# A minibinder interface with a MerR family regulator

The target is a MerR family transcriptional regulator from Methylocella.

Target sequence: MDTHLARTSGGRGDTSLEEARRKSSPCERPPPAPACTIRDMARDFGVSIRALRFYEDRGLLSPKRQGATRLYGARERRNLKMILKGKQLGFTLAEISAMLASQSELLEADTSDLEMALPPEQIIAQIGFLERQRKELDAAIVELRKAHCRLVETSFLGATA

Starting binder: QSLLERLFRILRFLRERGYGPEFLEEFLKIVRENPGEDPEKIVEEVFRFFREVFFFDFFFFRQ

Co-folded model of the target and the binder:
Amino acid sequence: MDTHLARTSGGRGDTSLEEARRKSSPCERPPPAPACTIRDMARDFGVSIRALRFYEDRGLLSPKRQGATRLYGARERRNLKMILKGKQLGFTLAEISAMLASQSELLEADTSDLEMALPPEQIIAQIGFLERQRKELDAAIVELRKAHCRLVETSFLGATA
Amino acid sequence: QSLLERLFRILRFLRERGYGPEFLEEFLKIVRENPGEDPEKIVEEVFRFFREVFFFDFFFFRQ
Repeated sequence: MDTHLARTSGGRGDTSLEEARRKSSPCERPPPAPACTIRDMARDFGVSIRALRFYEDRGLLSPKRQGATRLYGARERRNLKMILKGKQLGFTLAEISAMLASQSELLEADTSDLEMALPPEQIIAQIGFLERQRKELDAAIVELRKAHCRLVETSFLGATA
Repeated sequence: QSLLERLFRILRFLRERGYGPEFLEEFLKIVRENPGEDPEKIVEEVFRFFREVFFFDFFFFRQ
């Protein structure tokens, strides 16, 4: 304890960066590098533990087991990033699953993100889908604005409704 | 609307997208993980989970 007392932190003079590294207390058992637990994944990616289990059940994530503990390595972290980005862009889980499967044939500890793995024709198809959804929303907004306008206009006689 | 009617619409929507068994499995897990919980809170937990996982599908078709 006494980091405050610590002349031993003697990390003035900017040896602190290297010394902090060298003098940090490792765990009794070093954690598997670069693996993280399900709690670490949930915390680091802002997803629920239930979602992580669901993605595993669907085969989108394949954590290794160390005893009873699930461990998520670099591949699983990359895959979760791709899952989250694919969801953000409106892909279905089936489409994301196919992307992950095709990506695994290029498997390395790769930092590439979803946008580097998508073929251009799939990007164009997704844009088309999102544009159709936008048109439907625009039409719905127009209809609601018309209805609101009619209701405001009929207020001059105590609304017929 | 009743809890049951909301749940039915979600089940039907997900079944049409091929997710019916997965939804039922997750619903049952949520129930088992919350014994004695208010059924309405269980349904809210189910909604929250499916909004997280099926963001665009749930959002655009649930309305």

All structures here are computed, and every effect on binding is a prediction drawn from the modelled interface, not a measurement.

## The target's G90–L93 stretch and the binder's third helix

The first mutant combines F13→K and Y19→E, and it far outperforms the starting binder in silico. Position 13, in helix 1, makes no lasting target contact as either residue. In helix 2, Y19 rests on the target's L93 and hydrogen-bonds to its backbone, while E19 keeps that bond and lies against T92. The binder's R17 now reaches T92 and the G90 backbone, and its E22 reaches L93, although its F60 leaves Q133. This pair alone cannot apportion the credit. Both mutations are carried forward in what becomes the current lead.

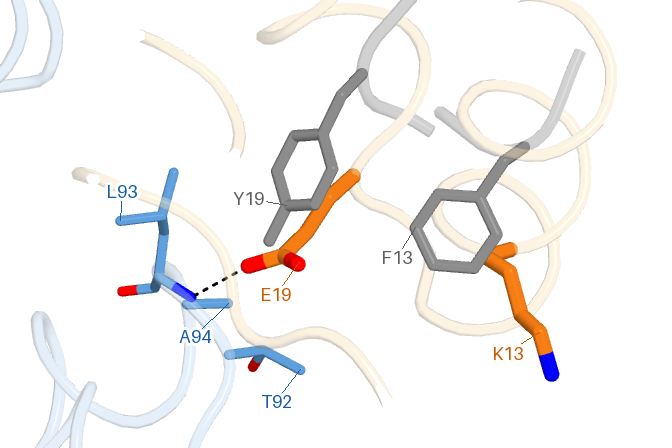
Y19→E and F13→K, shown with target T92, L93 and A94, with old side chains gray, new ones orange and target residues blue. These views use one predicted model apiece and draw its polar contacts as dashes; some don't hold up in repeat predictions, and the text doesn't count them.

R48→E, in helix 3, is expected to hurt. Neither side chain holds a steady contact with the target, and the only addition is packing between the binder's F49 and the target's A51. The contacts do not explain the result, and R48 stays.

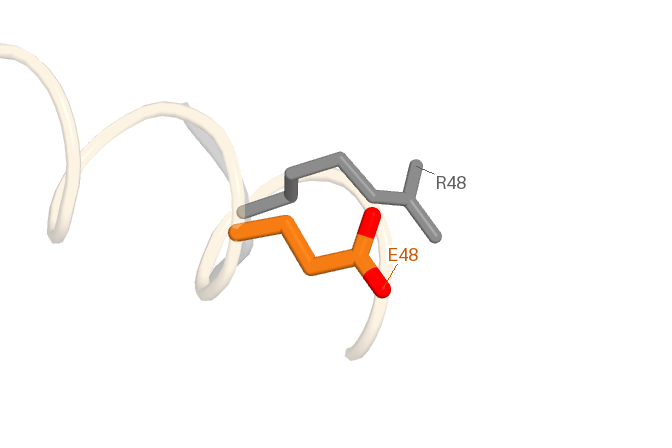
R48→E, with no target residue near enough to be drawn.

With R17→S and F55→L together, the binder underperforms badly in silico. In helix 1, the short serine loses arginine's hydrogen bond to the target's G90 backbone and its packing on T92. In the binder's tail, leucine still meets G90 but trades F129 for K87, and the binder's E22 slips off L93. Lost reach and lost aromatic packing are both plausible causes, and neither mutation is kept.

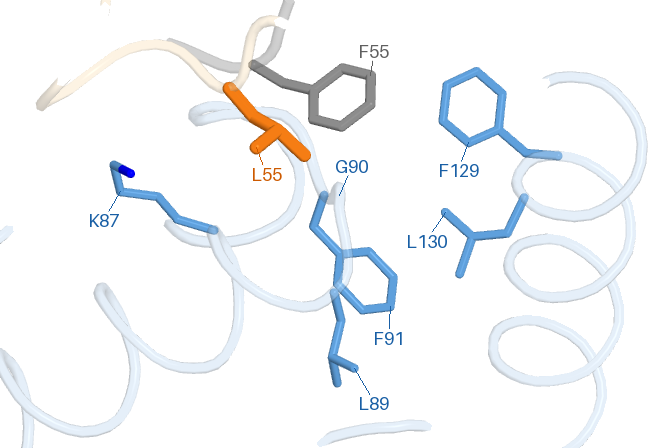
F55→L, shown with target K87, G90, F91 and F129.

## The junction of helix 3 and the tail

The pairing of E52→M and F54→V is expected to hurt. E52, in helix 3, hydrogen-bonds to the target's S48, including its backbone, and packs against A51. Methionine cannot replace that polar grip and lies against K87 and Q88. Valine, at the start of the tail, loses phenylalanine's contact with the target's L93. The whole binder shifts, forming salt bridges to the target's E95 and E136 while giving up those to R50 and R58. The effects of the two mutations cannot be separated, and both are dropped.

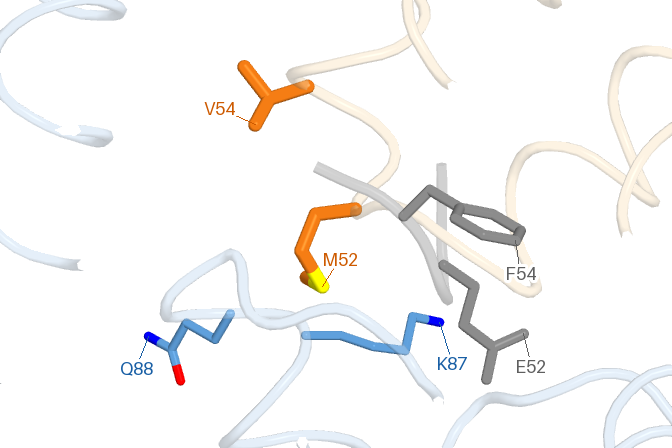
E52→M and F54→V, shown with target K87 and Q88, with the old binder overlaid on the new pose.

On its own, the binder mutation F54→K underperforms the current lead in silico. The phenyl ring packs against the target's L93, whereas lysine only grazes K87 and F91. New packing by the binder's R17 and F23 comes with a looser tail, as F55 leaves the target's F129 and F59 leaves L137. A flexible, charged chain seems a poor substitute for a ring on this nonpolar patch.

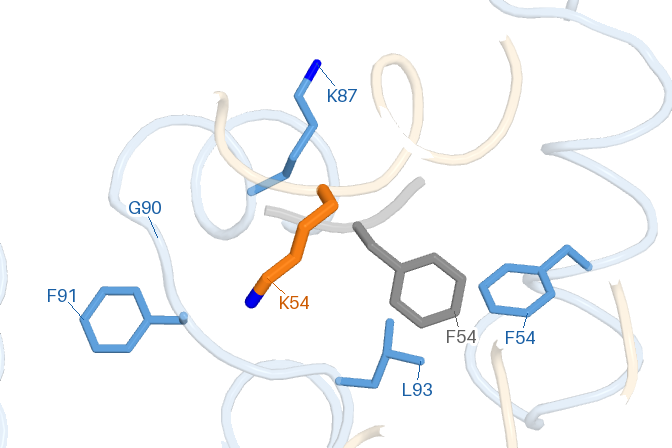
Binder F54→K, shown with target F54, K87, G90, F91 and L93.

## Helices 2 and 3 against the target's F54, T92 and L93

E19→V is expected to hurt considerably. Valine has no side-chain group that can hydrogen-bond, and both the bond to the target's L93 backbone and the packing on T92 disappear. The binder's E22 also loses L93 and its F55 loses G90, while tail residues pick up L130 and Q133. Glutamate probably serves as an anchor that holds neighbouring contacts in place, and it is retained.

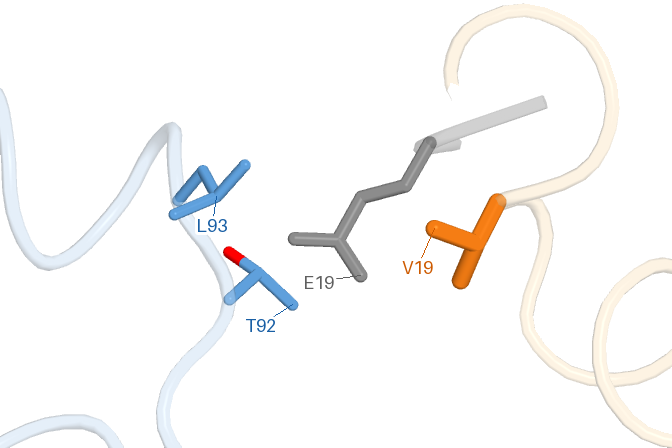
E19→V, shown with target T92 and L93.

The conservative mutation E22→Q, in helix 2, also underperforms in silico. Glutamine still packs against the target's F54 and R58 but no longer touches L93. That loss may matter, as may the removal of a negative charge beside R58, though glutamate forms no salt bridge there. The current lead is unchanged.

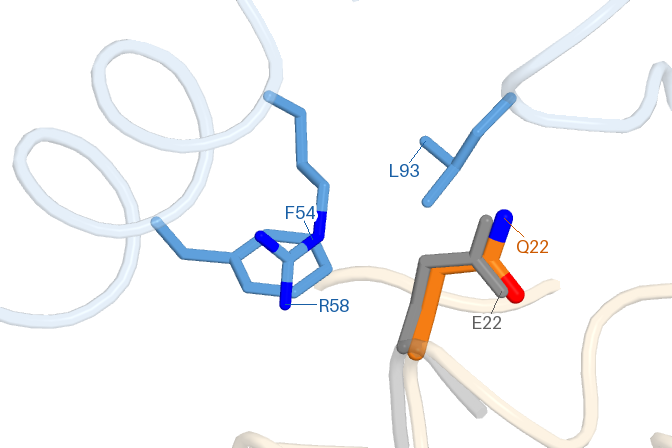
E22→Q, shown with target F54, R58 and L93.

A mutant carrying E19→D and F49→M is expected to hurt a great deal. Aspartate keeps the charge but is one carbon shorter, and it merely brushes the target's T92 and L93, without the backbone hydrogen bond. In helix 3, methionine preserves phenylalanine's contacts with the target's R50 and F54 and adds A51. The visible loss is at position 19, but removing the ring at 49 could contribute too. Neither mutation is adopted.

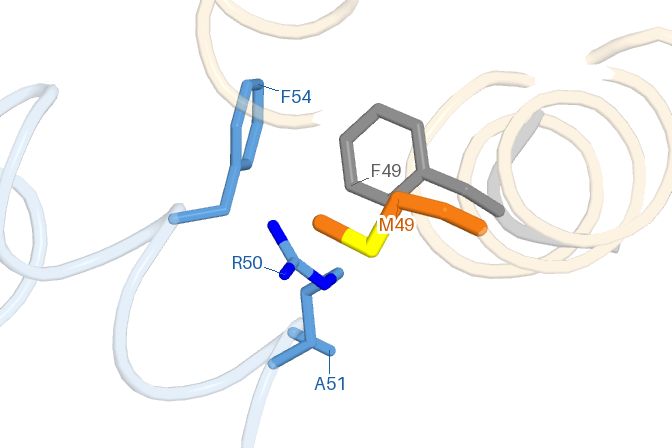
F49→M, shown with target R50, A51 and F54.

Adding a hydroxyl to the binder's tail through F54→Y is expected to hurt. Tyrosine still packs on the target's L93, but the binder's E22 loses that residue and its R51 loses a backbone hydrogen bond to K87. The extra polar group may nudge the surrounding interface out of its fit, so keeping a ring is apparently not enough.

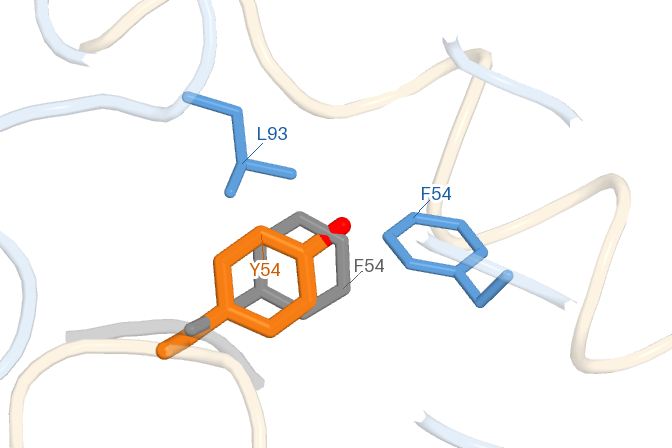
Binder F54→Y, shown with target F54 and L93.

V53→Y, at the end of helix 3, underperforms by a wide margin in silico. Valine nestles among the target's A51, F54 and Y55. Tyrosine keeps only Y55 of these, extends toward K87 and L93, and makes a backbone hydrogen bond to K87. Meanwhile the binder's R51 loses its own bond to K87, its E52 leaves A51 and its F54 leaves L93. The large ring appears to displace its neighbours from a site sized for valine.

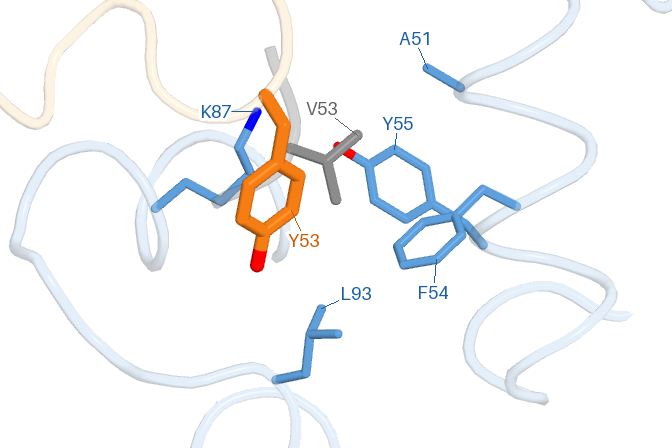
V53→Y, shown with target A51, F54, Y55, K87 and L93.

Restoring the starting residue with E19→Y is expected to hurt substantially. Tyrosine hydrogen-bonds to the target's L93 backbone, as glutamate does, but packs on L93 in place of T92. The binder's R17 loses G90 and T92, and its E22 loses L93, undoing the first mutant's new contacts. Because K13 is still present, this comparison isolates a large contribution from E19. The hydrogen bond alone seems insufficient, and glutamate may also leave room for its neighbours to approach.

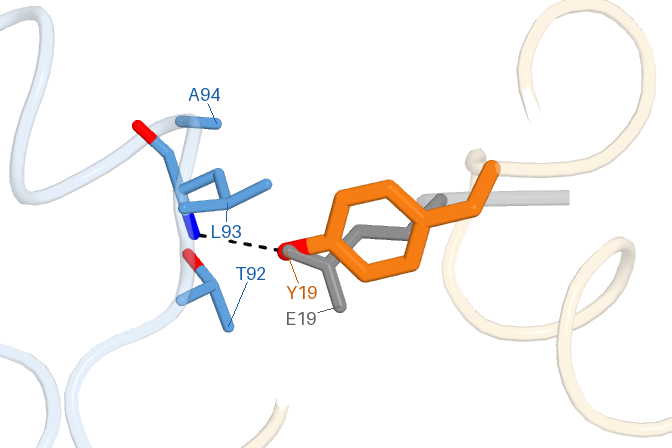
E19→Y, shown with target T92, L93 and A94.

In silico, F49→Y heavily underperforms the current lead. Phenylalanine packs against the target's R50 and F54, while tyrosine keeps only R50. The binder's E22 also comes away from the target's F54 and L93, and its E26 loses a salt bridge to R50. The hydroxyl probably fits poorly in this closely packed region, disturbing helix 2 as well. F49 remains.

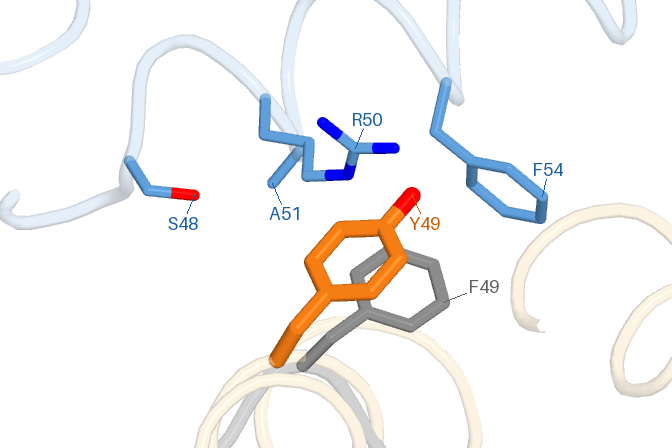
F49→Y, shown with target S48, R50, A51 and F54.

## The tail and the face of helix 2

Farther along the tail, F59→P is expected to hurt. Phenylalanine lies along a target helix, against E136, L137 and A140, whereas proline makes no lasting contact. Proline offers less nonpolar surface and restricts the backbone, either of which could cost the tail this foothold. The mutation is not kept.

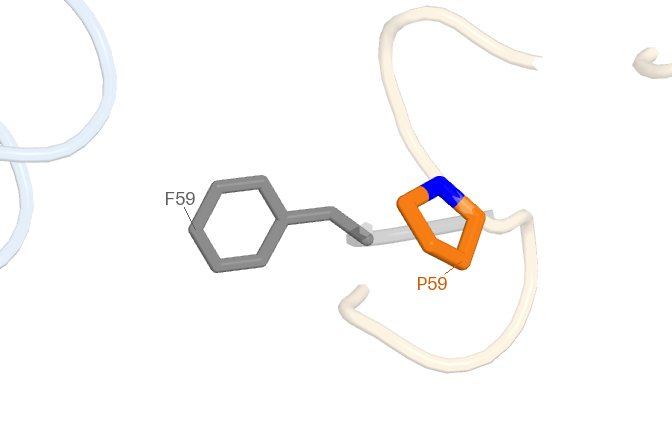
F59→P, with the old binder overlaid on the new pose and no target residue near enough to be drawn.

E22→Y outperforms the current lead in silico. Tyrosine meets the same target residues as glutamate, F54, R58 and L93, although the binder's E26 gives up its salt bridge to R50. A broad ring can plausibly cover the two nonpolar side chains and lie against the arginine more effectively. Taken with the glutamine mutant, this suggests that packing across the whole patch, L93 included, matters more than charge. Y22 joins K13 and E19 in the current lead.

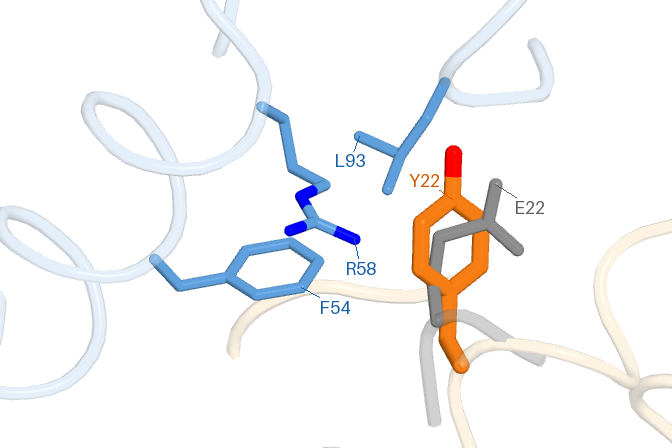
E22→Y, shown with target F54, R58 and L93.

On this background, the binder mutation F54→M is expected to hurt severely. The phenylalanine now packs against both the target's F54 and its L93, while methionine makes only glancing contact with K87. The binder's R17 loses G90 and T92, and its E25 loses the salt bridge to R58. Its F23 reaches L93 and its E26 regains R50, evidently without making up the difference. Nonpolar character alone does not seem to replace the ring's flat shape.

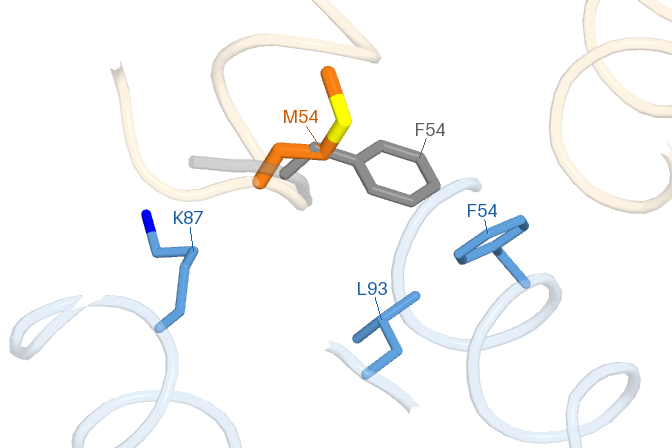
Binder F54→M, shown with target F54, K87 and L93.

Together, E19→L and E33→N underperform drastically in silico. In the current lead, E19 engages the target's T92 and L93 backbone, and E33, farther along helix 2, forms a salt bridge with R50. Leucine lacks the hydrogen-bonding group and asparagine lacks the charge. The mutant cannot be placed reliably on the target, so its contacts are unknown and neither mutation can be singled out. Both are discarded.

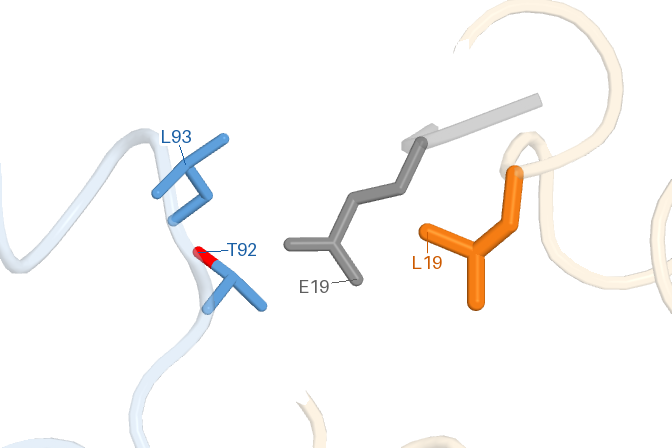
E19→L, shown with target T92 and L93.

E25→D, also in helix 2, is expected to make little difference. Both side chains form a salt bridge with the target's R58, whose long, flexible chain can presumably accommodate the shorter acid. The current lead keeps E25.

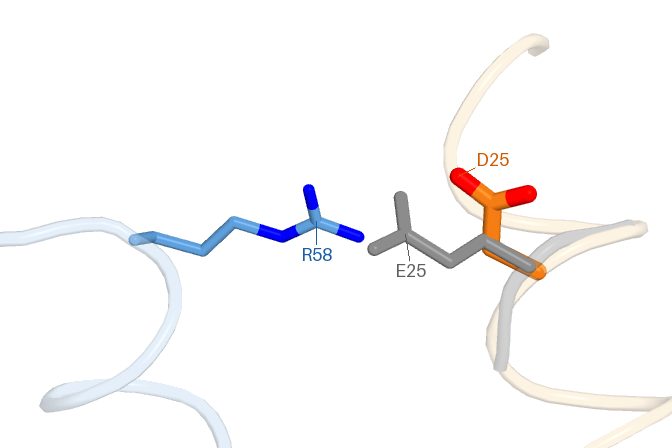
E25→D, shown with target R58.

## The complex as a whole

The best design carries F13→K, Y19→E and E22→Y. It far outperforms the starting binder in silico, and its interface is predicted with confidence.

Final binder: QSLLERLFRILRKLRERGEGPYFLEEFLKIVRENPGEDPEKIVEEVFRFFREVFFFDFFFFRQ

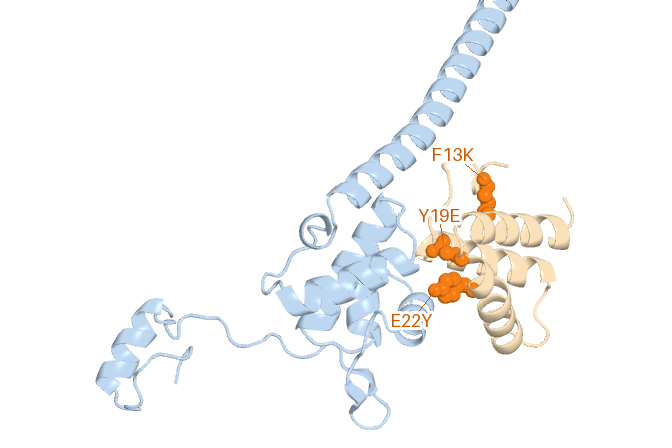
The whole final complex, with the target pale blue, the binder pale orange and the side chains that differ from the start as orange spheres.

The predictions favor a close-fitting nonpolar centre over the target's A51, F54, Y55 and L93. The binder supplies it with tyrosine at 22, compact valine at 53, and phenylalanine at 49 and 54. Beside it, the target's G90–L93 stretch is best served by glutamate at binder position 19, which reaches both T92 and the L93 backbone, with R17 alongside.

Around that centre, the modelled interface sets binder acids against the target's positive charges: E33 and E45 against R50, and glutamate or aspartate at 25 against R58. The binder's K29 pairs with D57 and its E52 hydrogen-bonds to S48, while F55 and F59 in the tail cover F129 and the L137 region. Support for R17, E33, E52 and F55 comes only from double mutants, and K13, E45 and K29 are never varied alone.

The predictions disfavor shorter, nonpolar or aromatic replacements for the binder's E19, added hydroxyls at 49 or 54, loss of the ring at 54 or 59, and a bulky residue at 53. They also disfavor glutamine at 22 and, for reasons the contacts do not reveal, charge reversal at 48.